The nanobody covers a patch of helix and adjoining loop on a DUF4219 domain-containing protein from pomegranate (Punica granatum), where charged and polar side chains surround a few nonpolar ones. All structures and binding effects described here are computed rather than measured.

Target: MEAGSSSFPSMAPPMFDGENYQAWVVKMIAYMEGCDLWEVLENDYEVAPLHENPTMNQIKYYKEMTTRKAKVKSCLFATVSPTIFTRIMRYGSAKAIWDFLKSEYEID

Starting nanobody: DVQLQASGGGSVQAGGSLRLSCVASQNIDTDAPMGWYRQVPGSQRERVALIVSGKTRYAGSVEGRFTISRDNAKNSIYLQMNNLKPEDSAVYYCRAIIDDFYWGQGTQVTVSS

Numbering is sequential along each chain and follows no antibody scheme. Each step is compared with the parent sequence, the best design up to that point.

## Step 1: Positions 31, 33 and 57

With isoleucine in place of both Asp31 and Pro33 in CDR1, and tryptophan in place of Arg57 in CDR2, predicted affinity is lower. In the parent, Asp31 grazes the target's Arg87 and Arg90, Pro33 rests against its Phe100 and Ser103, and Arg57 pairs with its Asp108. The variant cannot be placed reliably, perhaps because of lost charge or added bulk, and is dropped.

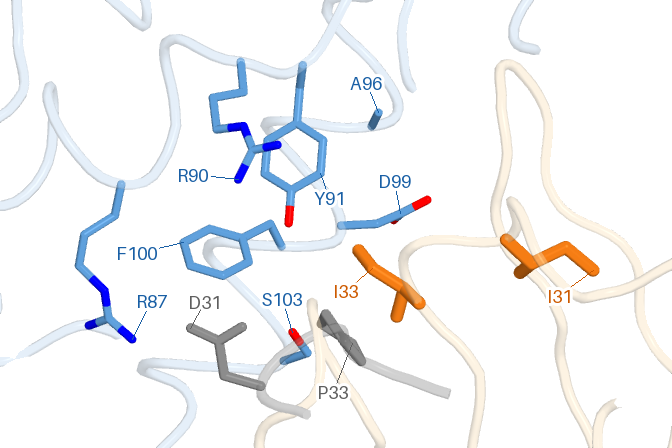
Isoleucines at 31 and 33 near target Arg87, Arg90, Phe100 and Ser103, with old side chains gray, new ones orange and target residues blue. These views use one predicted model apiece and draw its polar contacts as dashes; a bond that most other predictions lack is treated as absent in the text.

## Step 2: Positions 99 and 100

Glutamate in place of both Asp99 and Asp100 in CDR3 makes a poorer predicted binder, with an uncertain pose. The parent's Asp99 forms a backbone-to-backbone hydrogen bond with target Gly92, and its Asp100 bonds to target Ser93. Charge is preserved, so the extra length may be at fault. Both aspartates stay.

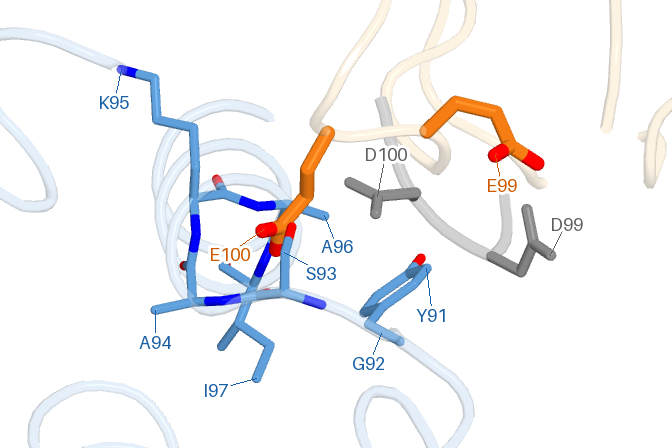
Glutamates at 99 and 100, overlaid on the parent's pose beside target Gly92 and Ser93.

## Step 3: Positions 55 and 57

Arginine in place of Lys55 and lysine in place of Arg57, both in CDR2, come out ahead in the prediction. Lys55 has no consistent partner, whereas Arg55 forms a salt bridge with target Glu104 and a hydrogen bond to its backbone. Lys57 trades the salt bridge to target Asp108 for simple contact, and bonds to the backbone of Ser103 and Glu106. Positive hydrogen-bond donors appear to suit this acidic stretch, and the pair enters the parent sequence.

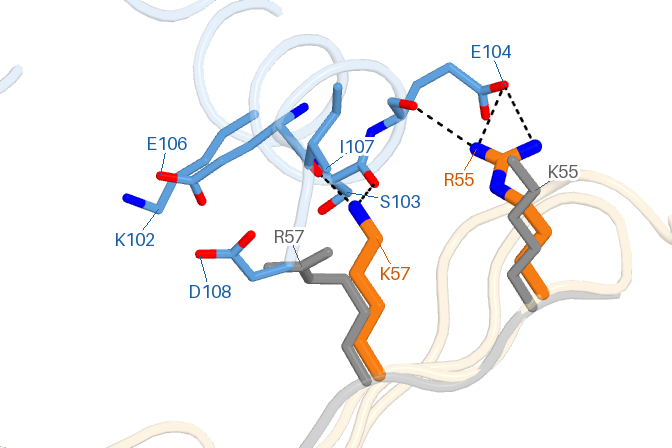
Arg55 and Lys57 with target Ser103, Glu104, Glu106 and Asp108.

## Step 4: Positions 98 and 101

When CDR3 takes glutamate in place of Ile98 and aspartate in place of Phe101, the modelled interaction gets much weaker. The parent's Ile98 only brushes target Arg90 and Tyr91, but Phe101 lies against Asp44, Lys95 and Ala96. No dependable pose emerges, possibly because a carboxylate replaces nonpolar contact close to the target's own Asp44. Neither substitution is kept.

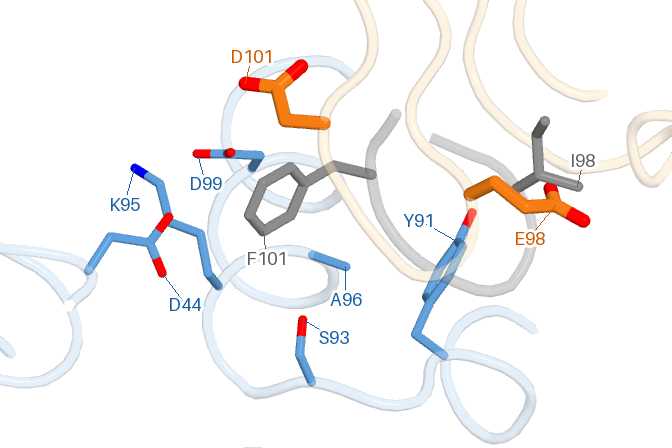
Glu98 and Asp101 with target Asp44, Tyr91, Lys95 and Ala96.

## Step 5: Positions 33 and 101

Glutamate in place of Pro33, with leucine in place of Phe101, leaves predicted affinity about the same. Glu33 exchanges proline's packing for a hydrogen bond to target Ser103, while Leu101 retains Lys95 and Ala96 but not Asp44. The binder also loses hydrogen bonds from Ser53 and Arg55 to target Glu104, and contact between Ile97 and target Phe100. Gains and losses may cancel, and the parent stands.

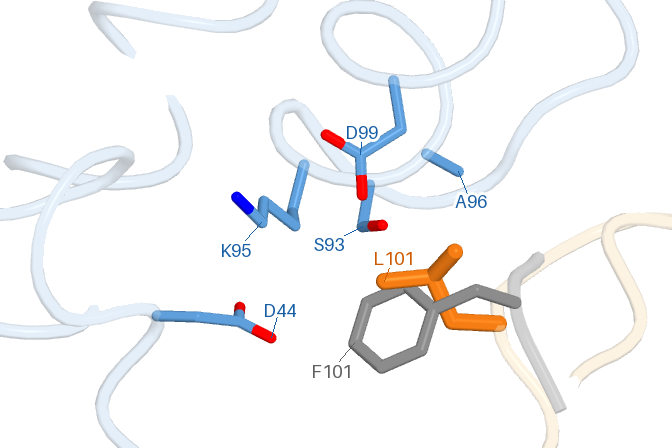
Leu101 near target Asp44, Lys95 and Ala96.

## Step 6: Position 50

Predicted affinity decreases sharply with glycine in place of Leu50 in CDR2. The leucine sits against target Ser103, and without it the complex cannot be modelled with confidence. Glycine probably leaves a gap and may loosen the binder's backbone, so leucine stays.

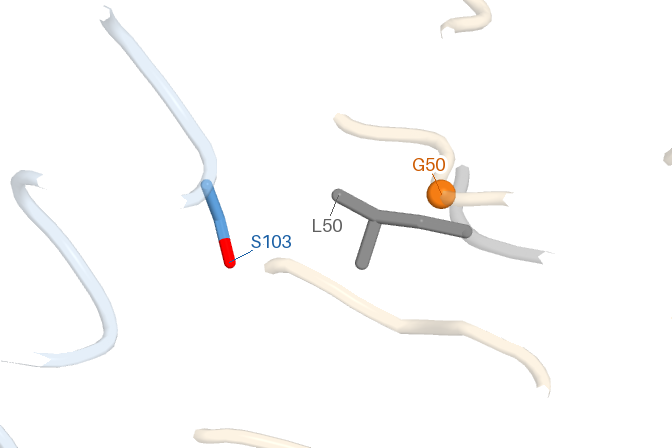
Glycine in place of Leu50, opposite target Ser103.

## Step 7: Position 100

Phenylalanine in place of Asp100 gives a far poorer predicted binder. The ring cannot reproduce aspartate's hydrogen bond to target Ser93, and the pose becomes unreliable. Together with step 2, this suggests a preference for a short polar side chain. Asp100 is retained.

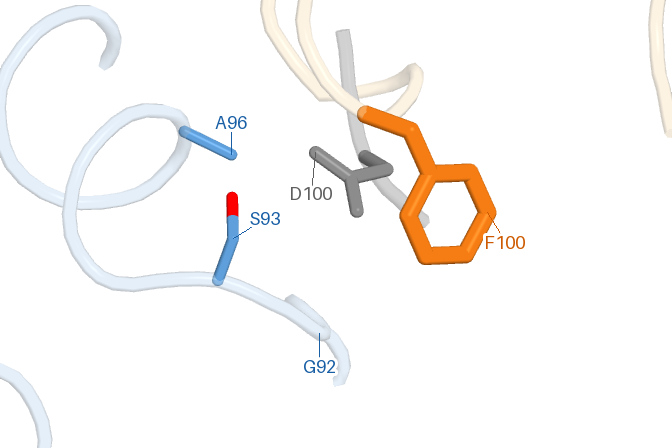
Phe100 of the binder, overlaid on the parent's pose near target Gly92, Ser93 and Ala96.

## Step 8: Positions 31 and 55

Serine in place of Asp31 and tyrosine in place of Arg55 come out far behind in the prediction, with no trustworthy pose. Asp31 makes only glancing contact with target Arg87 and Arg90, whereas Arg55 holds Glu104 by both side chain and backbone. Losing arginine's charge is the likelier cause, though this pair cannot isolate it. The parent is unchanged.

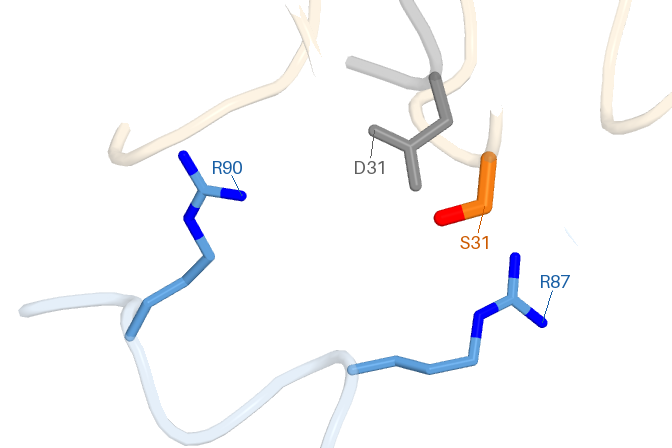
Serine in place of Asp31, near target Arg87 and Arg90.

## Step 9: Position 32

With aspartate in place of Ala32 in CDR1, predicted affinity increases. The alanine has no regular contact, but Asp32 forms a salt bridge with target Arg90. The binder's Asp29 gives up its own bridge to that arginine, and Ile97 loses contact with target Ala96 and Phe100. Position 32 therefore seems the better place from which to meet this positive charge, and Asp32 is carried forward.

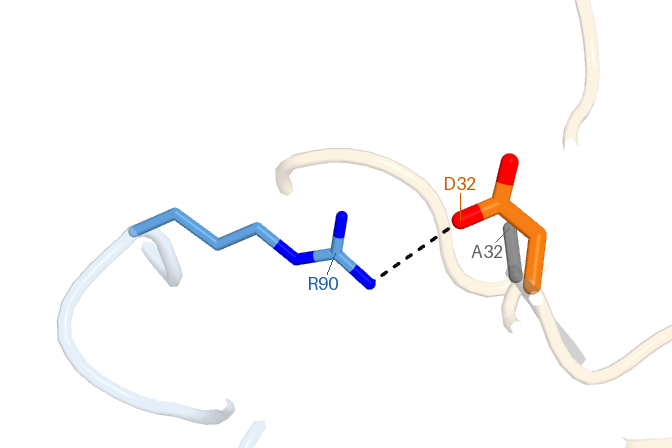
Aspartate in place of Ala32, with target Arg90.

## Step 10: Position 98

Alanine in place of Ile98 makes the modelled interaction weaker. Isoleucine skims target Arg90 and Tyr91, and alanine only Tyr91. Elsewhere, Asp32 gains a hydrogen bond to target Tyr91 and Ile97 regains Ala96, but Ser53 loses its bond to target Glu104, Phe101 leaves Ala96, and Arg55 approaches the like-charged target Arg87. Ile98 may help position its neighbours, and it is kept.

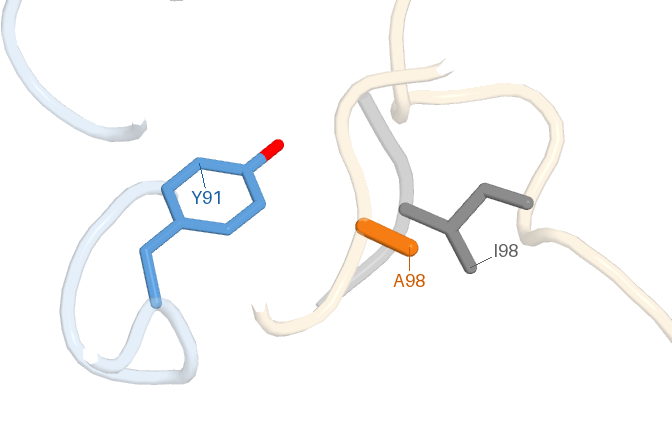
Alanine in place of Ile98, beside target Tyr91.

## Step 11: Positions 31, 99 and 101

Glycine in place of Asp31, arginine in place of Asp99 and valine in place of Phe101 together yield a better predicted binder. Position 31 still touches the target only lightly, now including Tyr91. Arg99 keeps the backbone bond to target Gly92 despite the reversed charge, and Val101 keeps Lys95 and Ala96 while losing Asp44. The binder's Val52 now meets target Glu104 and Ile97 meets Ala96, while Arg95 stops packing against target Asp99 but retains their salt bridge. These small shifts do not single out a cause, and all three substitutions join the parent sequence.

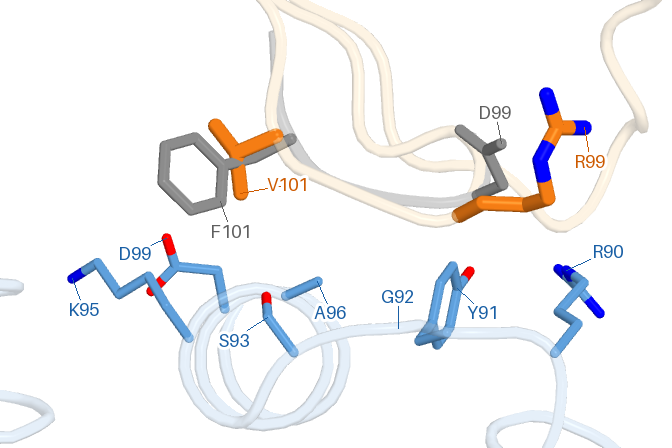
Arg99 and Val101 with target Gly92, Lys95 and Ala96.

## Step 12: Positions 29 and 33

For asparagine in place of Asp29 and arginine in place of Pro33, predicted affinity is much lower and the pose is unresolved. The parent's Asp29 now makes only marginal contact with target Arg90, while Pro33 fits against Phe100 and Ser103. A long cation may be hard to accommodate there, although the lost negative charge could also matter. The variant is set aside.

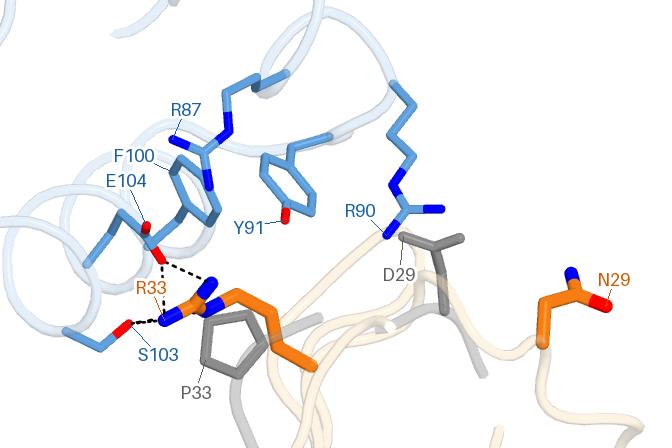
Asn29 and Arg33 with target Arg87, Arg90, Phe100 and Ser103.

## Step 13: Positions 31 and 95

The modelled interaction gets far weaker with tyrosine in place of Gly31 and aspartate in place of Arg95 in CDR3. No convincing pose is found. Aspartate would turn Arg95's salt bridge with target Asp99 into repulsion, and tyrosine could crowd target Arg87 and Arg90, which glycine just reaches. Both are rejected.

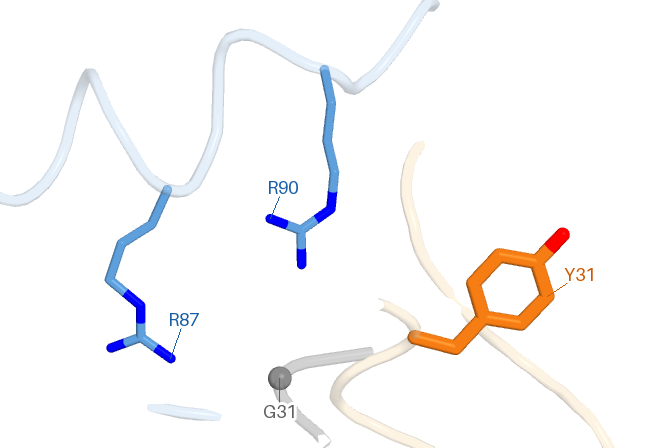
Tyr31, overlaid on the parent's pose near target Arg87 and Arg90.

## Step 14: Positions 97 and 99

Valine in place of Ile97 and proline in place of Arg99 fall well behind in the prediction, leaving the binding geometry uncertain. Valine offers less surface to target Tyr91, Ala96 and Asp99 than isoleucine does. Proline lacks an amide hydrogen and constrains the chain, which could disrupt the backbone bond to target Gly92. The parent sequence remains.

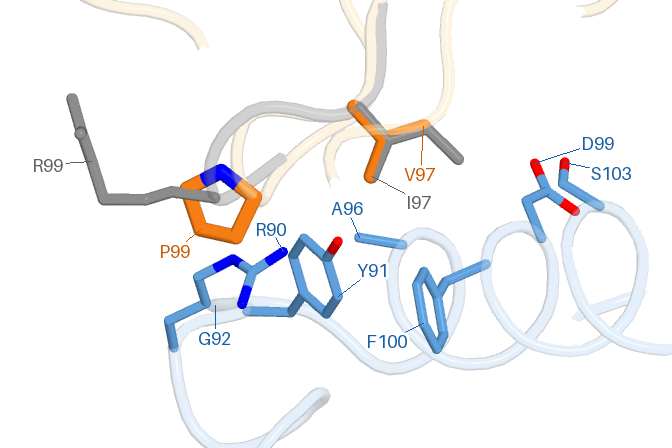
Val97 and Pro99, overlaid on the parent's pose with target Tyr91, Gly92, Ala96 and Asp99.

## Step 15: Positions 32, 33 and 99

Proline in place of Asp32, phenylalanine in place of Pro33 and tyrosine in place of Arg99 make a much poorer predicted binder that cannot be positioned reliably. Pro32 cannot form the salt bridge to target Arg90, and rings now occupy the positions facing target Phe100 and Gly92. Any of these could contribute, and none is adopted.

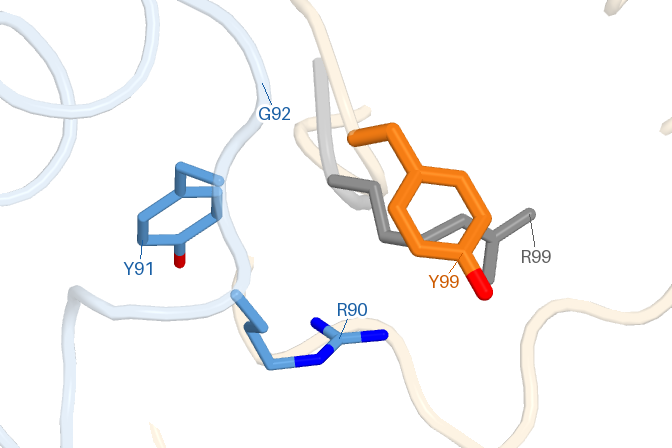
Tyrosine in place of Arg99, near target Arg90, Tyr91 and Gly92.

## Step 16: Positions 33 and 55

With glutamate in place of Pro33 and tyrosine in place of Arg55, predicted affinity decreases steeply and no credible pose remains. Glu33 is tolerated in step 5, albeit in a different background, whereas Tyr55 also accompanies the large loss in step 8. This points to the missing interactions between Arg55 and target Glu104. The parent is retained.

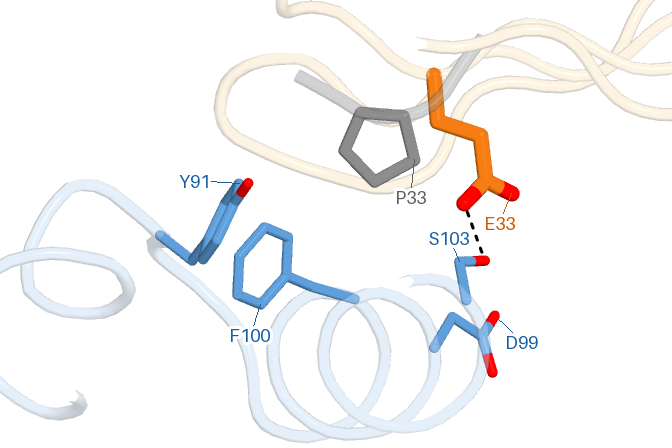
Glutamate in place of Pro33, near target Phe100 and Ser103.

## The resulting design

The best design, from step 11, differs from the start by Gly31, Asp32, Arg55, Lys57, Arg99 and Val101. Its predicted affinity is much higher, and its interface is modelled with confidence.

Final nanobody: DVQLQASGGGSVQAGGSLRLSCVASQNIDTGDPMGWYRQVPGSQRERVALIVSGRTKYAGSVEGRFTISRDNAKNSIYLQMNNLKPEDSAVYYCRAIIRDVYWGQGTQVTVSS

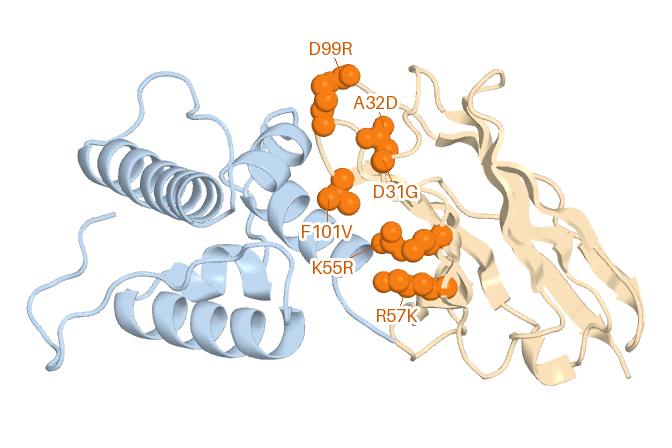
The final complex, with the target pale blue, the binder pale orange and side chains that differ from the start as orange spheres.

## What the target wants

The predictions favor matched charges across this surface: binder Asp32 for target Arg90, Arg95 for Asp99, Arg55 for Glu104 and framework Arg47 for Asp108. Hydrogen bonds supplement them, from Lys57 to the target backbone at Ser103 and Glu106, from Ser53 to Arg87 and Glu104, and from the short, polar Asp100 to Ser93. Binder position 99 needs a backbone able to pair with target Gly92.

Nonpolar side chains of modest size supply the packing: Pro33 and Leu50 around target Ser103, Val52 against Glu104, Ile97 against Tyr91 and Ala96, and Val101 against Lys95 and Ala96.

Single substitutions argue against glycine at binder position 50, alanine at 98 and phenylalanine at 100. Combined substitutions counsel, less firmly, against tyrosine at 55, bulky residues at 31 or 33, aspartate at 95 or 101, and proline at 32 or 99.